Reshaping an antibody Fv against an L7Ae-like protein

The target was the ribosomal protein L7Ae-like RNA K-turn-binding protein of Negativicoccus succinicivorans.

Target sequence: MNLERALSLLGIAQRSGNVISGSDTLIKTLRNGDGELLIIAADCARNNREKLVHLAEREQIDYCFAATATELGDAIGKARRVAVLIMDRGLARAVRERLDE

Starting Fv, with VH and VL each numbered sequentially: VH: DVQLQESGPSLVKPSQTLSLTCSVTGDSITSGGWSWIRKFPGNRLEYMGYVNRKDLAYYNPSLKSRISITRDTSKNQYYLDLNSVTTEDTATYYCANRNLDYWGQGTLVTVSA VL: DIVLTQSPATLSVTPGNSVSLSCRASQSVILVLHWYQQKSHESPRLLIKYANELVSGIPSRFRGRGRGTRFRLSINSVETEDFGMYFCQQKLYRRTTFGGGTKLEIK

Predicted starting complex, target first:
Amino acid sequence: MNLERALSLLGIAQRSGNVISGSDTLIKTLRNGDGELLIIAADCARNNREKLVHLAEREQIDYCFAATATELGDAIGKARRVAVLIMDRGLARAVRERLDE
Amino acid sequence: DVQLQESGPSLVKPSQTLSLTCSVTGDSITSGGWSWIRKFPGNRLEYMGYVNRKDLAYYNPSLKSRISITRDTSKNQYYLDLNSVTTEDTATYYCANRNLDYWGQGTLVTVSA
Amino acid sequence: DIVLTQSPATLSVTPGNSVSLSCRASQSVILVLHWYQQKSHESPRLLIKYANELVSGIPSRFRGRGRGTRFRLSINSVETEDFGMYFCQQKLYRRTTFGGGTKLEIK
């Protein structure tokens, strides 16, 4: 697992406009069935976690748990983020590859 | 409520392919991911892999290219194929959902000449 | 892979006493650590998810604690039905692993 490189790629994805991370916007995007990879912080609180997992499963969006909320926020230049959604297929694949290392 | 049931042979000869079926009732297998786990003699558990809702599989690297997990949504079933088995593959095999909160009863498979 | 080391391997206890089981991870799993019970001739049963969340229907005498690399499962006032194997399991991203287990047996 190469979390540091995965988070670096997440930062690149954010700067290219390929990451959704605000709670209301992320929920709306998931409900539309949009997104290539949902990364949920491994310290995400139960209520948020259950909502996000339910939506990802219902809308058939790939998801995983990785990093803390602080690490996710730092990677995209924002405050703590309990989840981030990668919108681009190629970037999602690259991030998955680093997490699988 | 979701129920899972393993079926397949209880005895397989070395070098053959072990093939098991998991039948799922109470939910559609298209709703999520589905896993195979095995328990060796001596109570060691090994996660083997899962197939996701897009028919993409993830496998434990320790099983390398010997393992295949597939599904048939029309039968609401998913399958384990483990190639080139040895006596080291003797274990109780379980199917389960991805989150491992619903498990089948398990089926013992013995690999013996 | 993330290695989960459970200790002790066997724990003998008189019903009514309390116990604590240990699970140590080789690298941080943050909170993505789950506890299972497996009694003889049964399938594993999920007790605690995400380190400290009690599963519906599980008695409140079970409690999970921990974060990062060190986790514990506590059972207050062990009952005879609690004897069996206990496994920890982690699922950070796709690499799911189990601990070696702790056998809880009557003293």

All structures and binding outcomes here came from computation rather than measurement.

With VH p.Ser31Thr and VL p.Arg94Met in place, the first mutant was predicted to outperform the starting design. In CDR-L3, VL Arg94 had formed a salt bridge with target Asp100 but sat near the like charge of Arg96. Methionine lay against both, plus Cys64 and Leu99, while VL Arg95 took over the bridge. VH Thr31 only grazed the target. Relief of repulsion plausibly helped, though neither substitution was tested alone. This became the working design.

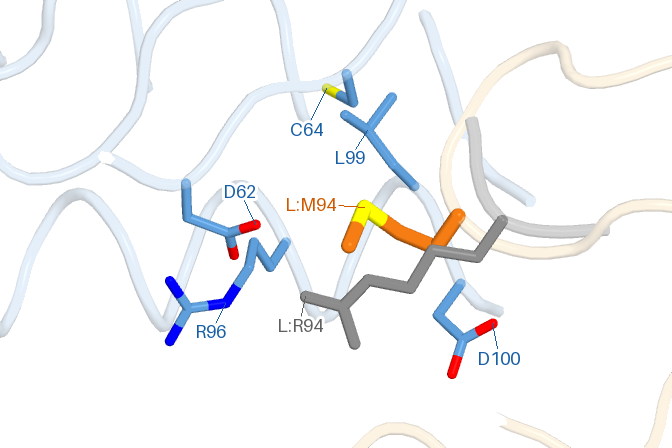
VL p.Arg94Met beside target Cys64, Arg96, Leu99 and Asp100, with the old side chain gray, the new one orange and target residues blue. Only one of the repeated predictions is pictured each time, with dashes for its possible hydrogen bonds; the text counts only contacts that most of the models share.

Judged against the working design, the VH p.Asp55Gly mutant had a looser predicted hold and was dropped. Neither residue made lasting target contact from this CDR-H2 position, but VH Tyr58 lost its hydrogen bond to target Asp100, and VH Arg98 its salt bridge to Asp62. Glycine's flexibility may have unsettled the loop.

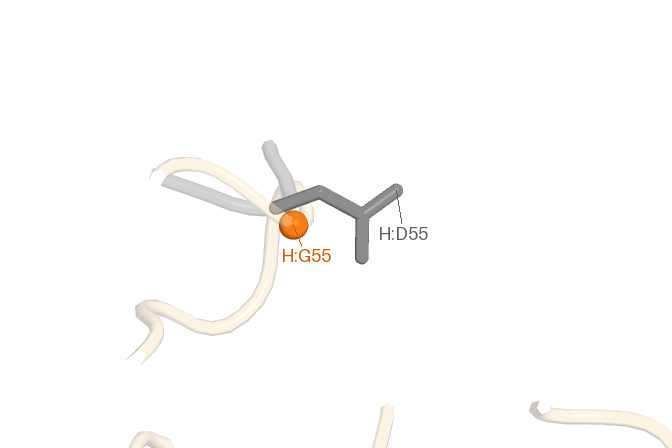
VH p.Asp55Gly, with no target residue close enough to draw.

Relative to the working design, VL p.Tyr93Gly was expected to bind better, and it was kept. The CDR-L3 tyrosine had rested against target Met1, Ala66 and Leu99. Glycine gave that up but preserved the backbone hydrogen bond to Phe65, and VL Leu92 now reached Met1. The ring was evidently dispensable, and removing it may have let the loop settle against the target's strand.

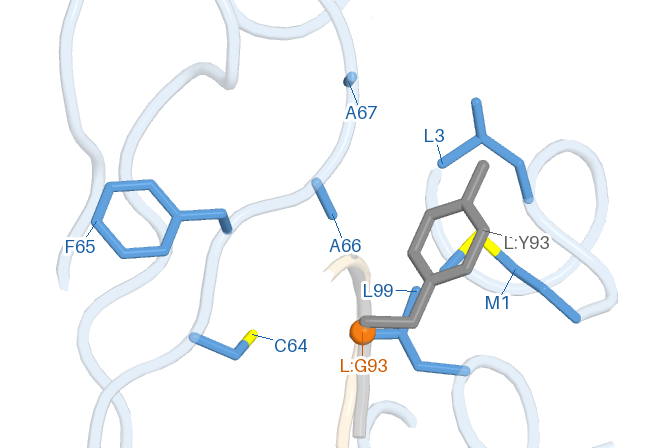
VL p.Tyr93Gly near target Met1, Phe65, Ala66 and Leu99.

For VH p.Tyr50Phe with VH p.Asn52His, predicted binding was higher, and both were carried forward. Phenylalanine lacked the hydroxyl that had hydrogen-bonded to target Asp62. Where asparagine had merely brushed Asp62, however, histidine lay against it and Gln60, hydrogen-bonding to the backbone there. A polar ring seemed to suit this target loop, although the gain belonged to the pair.

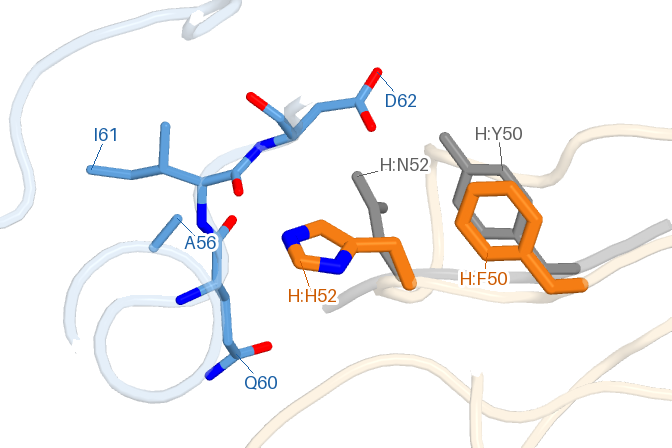
VH p.Asn52His and p.Tyr50Phe near target Gln60 and Asp62.

With VL p.Leu31Phe and VL p.Val32Tyr in CDR-L1, the binder was predicted to underperform the working design by a wide margin, and the pair was discarded. Leucine had contacted target Asp43, and valine Ala42 and Phe65. The mutant could not be placed reliably on the target, so its contacts were unknown. The aromatic rings may have been too bulky.

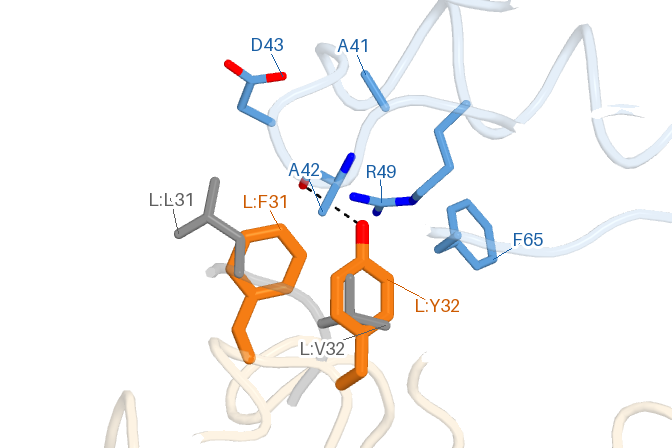
VL p.Val32Tyr and p.Leu31Phe near target Ala42, Asp43 and Phe65.

The modelled hold of VH p.Tyr58Phe with VH p.Arg98Lys was neither firmer nor looser, so the working design stood. VH Tyr58 had hydrogen-bonded to target Asp62 and Arg96 in this comparison, whereas phenylalanine leaned on Asp100. In CDR-H3, lysine kept arginine's salt bridge to Asp62 and its bond to the Tyr63 backbone, making it a reasonable stand-in.

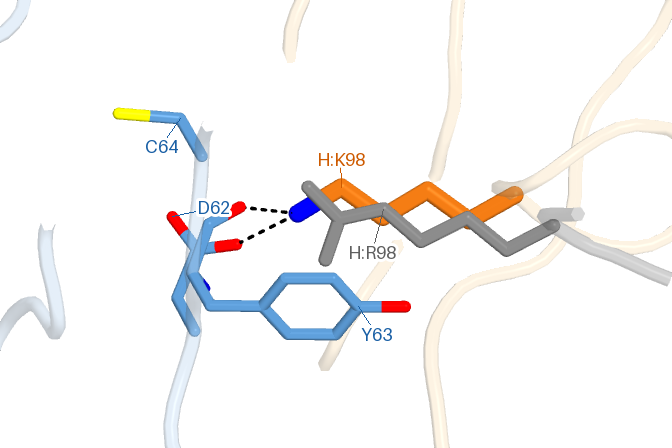
VH p.Arg98Lys beside target Asp62, Tyr63 and Cys64.

VH p.Thr31Val with VL p.Lys91Asn probably bound better, by prediction, and became the working design. In CDR-H1, threonine had skimmed target Glu57 and Arg58, while the similarly shaped but nonpolar valine nestled against Glu57. VL position 91 stayed at the fringe of Phe65. Closer packing or the removal of lysine's charge could each have contributed.

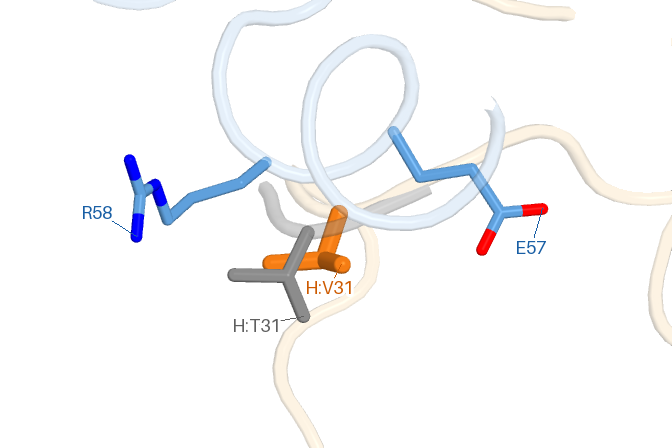
VH p.Thr31Val near target Glu57 and Arg58.

For VH p.Phe50Leu with VH p.Leu56Lys, computed binding was steady, and neither was adopted. VH position 50 lost only a faint contact with target Asp62. Lysine gave up leucine's packing there and approached the like-charged Arg96, while VH His52 lost its bond to the Gln60 backbone and VH Arg53 its bridge to Glu36. The contacts did not explain why these losses were tolerated.

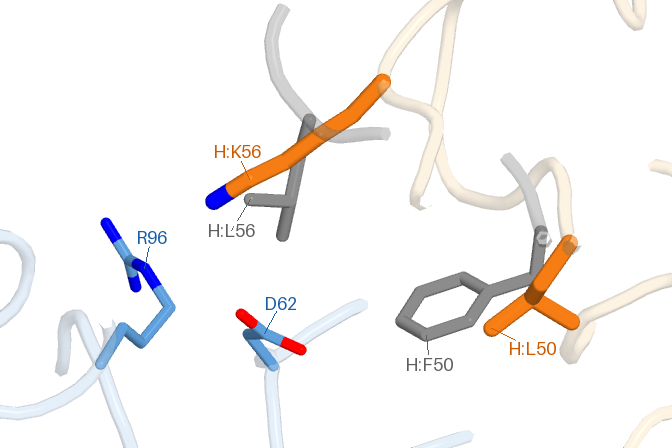
VH p.Leu56Lys and p.Phe50Leu near target Asp62 and Arg96.

With VL p.Val29Thr and VL p.Val32Thr, the binder was predicted to match the working design, which was retained. VL position 29 still just brushed target Ala42, and VL Thr32 sat against Ala42 and Phe65 as valine had. Both are small, branched residues, so shape seemed to matter more here than polarity.

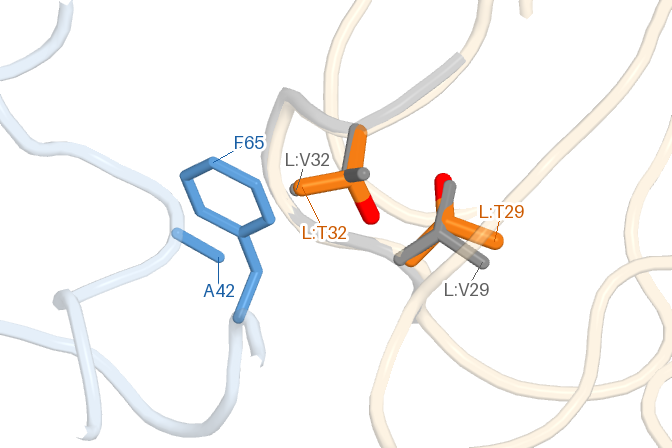
VL p.Val32Thr and p.Val29Thr beside target Ala42 and Phe65.

The VH p.Asp55Glu and VH p.Tyr58Phe mutant had much the same predicted grip as the working design and was set aside. VH Asp55 by now formed a salt bridge with target Arg89, which the longer glutamate missed. Phenylalanine stayed against Asp100 without tyrosine's hydrogen bond, and VH His52 lost its bond to the Gln60 backbone. None of these polar links appeared essential.

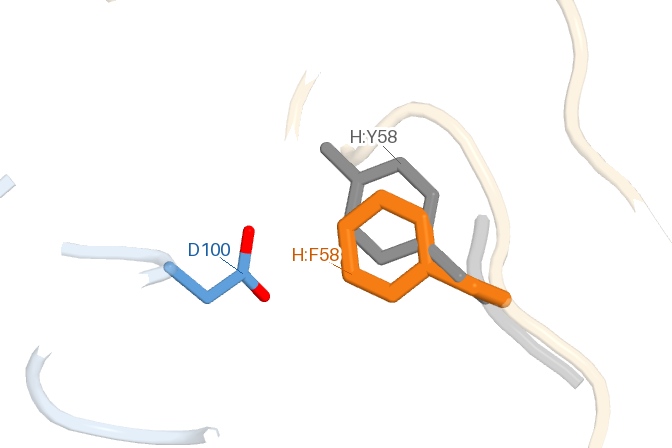
VH p.Tyr58Phe beside target Asp100.

Relative to the working design, VH p.Phe50Asn with VH p.Arg98Leu was expected to bind about the same, and was not kept. Asparagine made no lasting contact. Leucine forfeited the salt bridge to target Asp62 and the bond to the Tyr63 backbone but still lay against Tyr63, and VH His52 again let go of the Gln60 backbone. VH position 98 apparently did not require a charge.

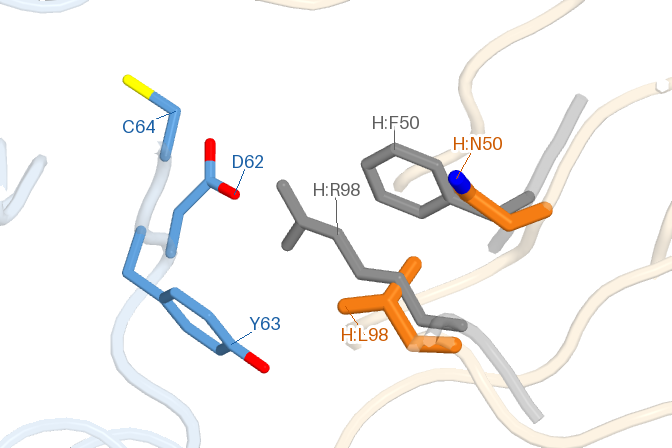
VH p.Arg98Leu and p.Phe50Asn near target Asp62 and Tyr63.

For VH p.Asn99Glu with VL p.Arg95His, modelled binding was level, leaving the working design unchanged. Glutamate kept asparagine's hydrogen bond to target Tyr63 but traded the one to Glu57 for a like-charge encounter. Histidine replaced arginine's salt bridge to Asp100 with hydrogen bonding and packing. The preserved contacts may have been enough.

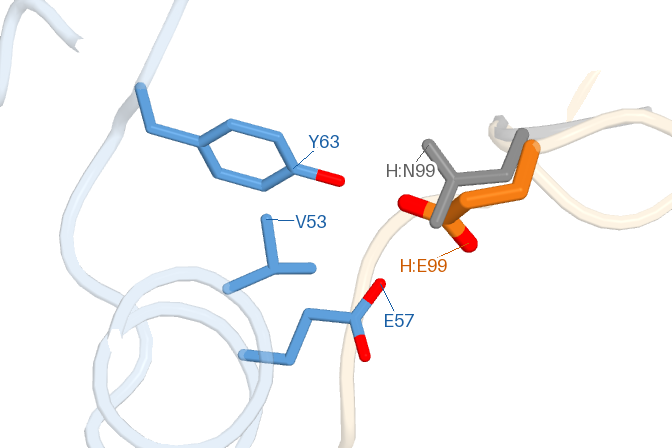
VH p.Asn99Glu near target Val53, Glu57 and Tyr63.

With VL p.Ile30Gly and VL p.Tyr50Ile, the binder was predicted to fall far short of the working design, and both were rejected. VL Ile30 had covered target Ala42, Asp43, Ala67 and Thr68, whereas glycine scarcely reached Ala42. In CDR-L2, isoleucine kept tyrosine's contact with Arg49 but lost Phe65. New contacts from VL Leu31 to the Ala42 backbone and VL Leu92 to Phe65 apparently could not replace so much packing.

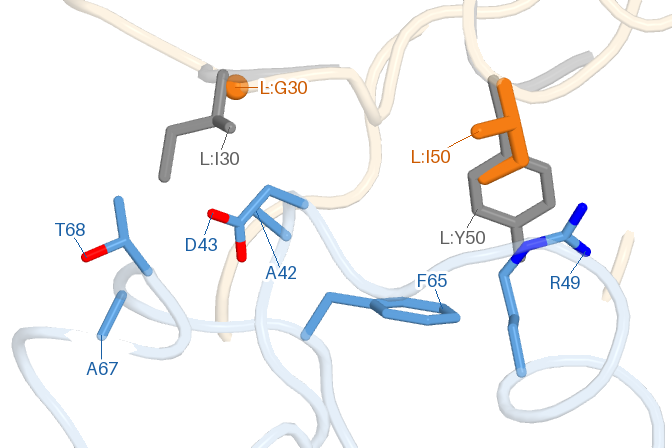
VL p.Ile30Gly and p.Tyr50Ile near target Ala42, Asp43, Arg49, Phe65, Ala67 and Thr68.

The VH p.Asp55Phe mutant's computed hold was no firmer or looser than the working design's, so aspartate stayed. The salt bridge to target Arg89 vanished, and the ring found no partner. Since glutamate had also been tolerated, glycine's earlier setback more likely reflected loop flexibility than lost charge.

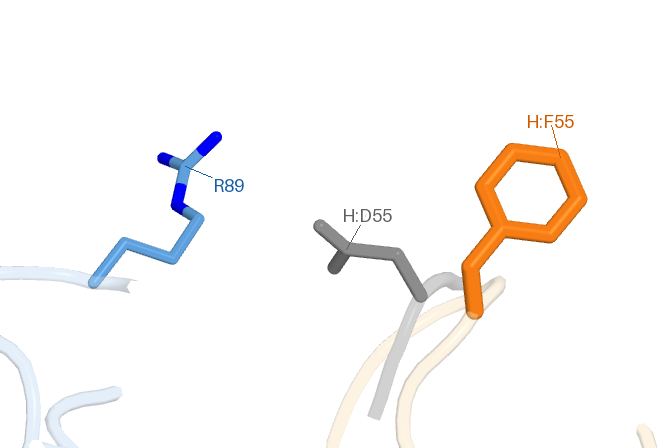
VH p.Asp55Phe near target Arg89.

Relative to the working design, VL p.Leu31Phe with VL p.Leu92Pro was expected to bind far worse and was discarded. Phenylalanine still met target Asp43, but neighboring VL Ile30 lost Ala67. Proline gave up leucine's contact with Met1 and only grazed Phe65. VL Phe31 had now featured in two large setbacks, never alone, and proline's rigid backbone could also have distorted CDR-L3.

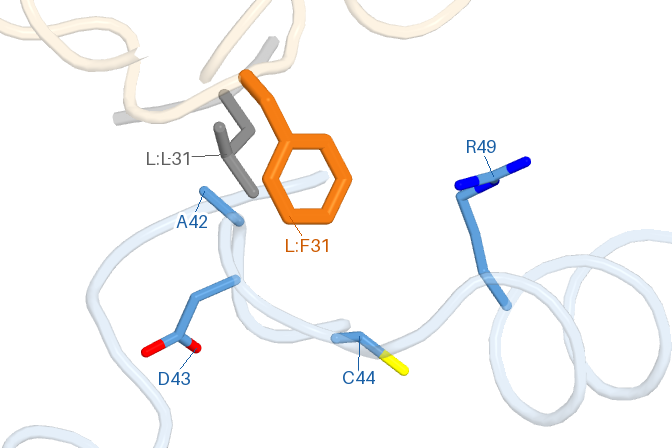
VL p.Leu31Phe near target Ala42, Asp43 and Arg49.

The best design overall was the working design that arose from VH p.Thr31Val and VL p.Lys91Asn. Compared with the start, it carried VH p.Ser31Val, p.Tyr50Phe and p.Asn52His, and VL p.Lys91Asn, p.Tyr93Gly and p.Arg94Met. It was predicted to bind far better, with a confidently modelled interface.

Final sequence: VH: DVQLQESGPSLVKPSQTLSLTCSVTGDSITVGGWSWIRKFPGNRLEYMGFVHRKDLAYYNPSLKSRISITRDTSKNQYYLDLNSVTTEDTATYYCANRNLDYWGQGTLVTVSA VL: DIVLTQSPATLSVTPGNSVSLSCRASQSVILVLHWYQQKSHESPRLLIKYANELVSGIPSRFRGRGRGTRFRLSINSVETEDFGMYFCQQNLGMRTTFGGGTKLEIK

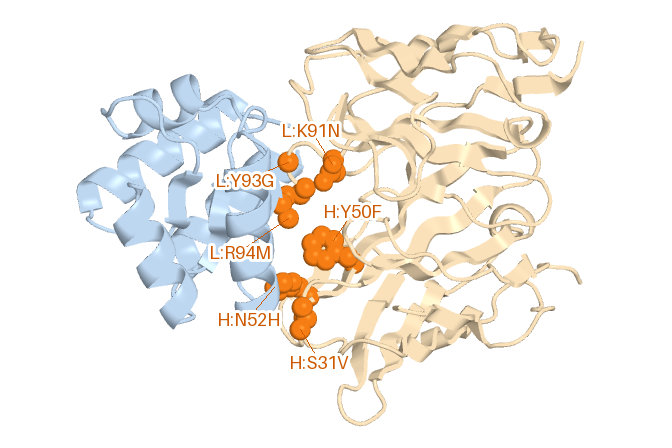
The whole final complex, with the target pale blue, the binder pale orange and side chains that differ from the start as orange spheres.

The predictions favored close VL packing around target Ala42, Asp43 and Phe65: a substantial aliphatic residue at VL 30, leucine at 31, a small branched residue at 32 and tyrosine at 50. In CDR-L3, they favored leucine at 92, glycine at 93 with its backbone bonded to Phe65, uncharged methionine at 94 beside Arg96 and Leu99, and a hydrogen-bond donor at 95 for Asp100. In VH, they favored valine at 31 against Glu57 and histidine at 52 against Gln60 and Asp62, while individual salt bridges often proved expendable.

The predictions argued against glycine at VH 55, aromatic bulk at VL 31 and 32, trimming VL 30 and 50 together, and proline at VL 92 alongside phenylalanine at 31. Most of these preferences rested on paired substitutions, so they applied more securely to combinations than to single residues.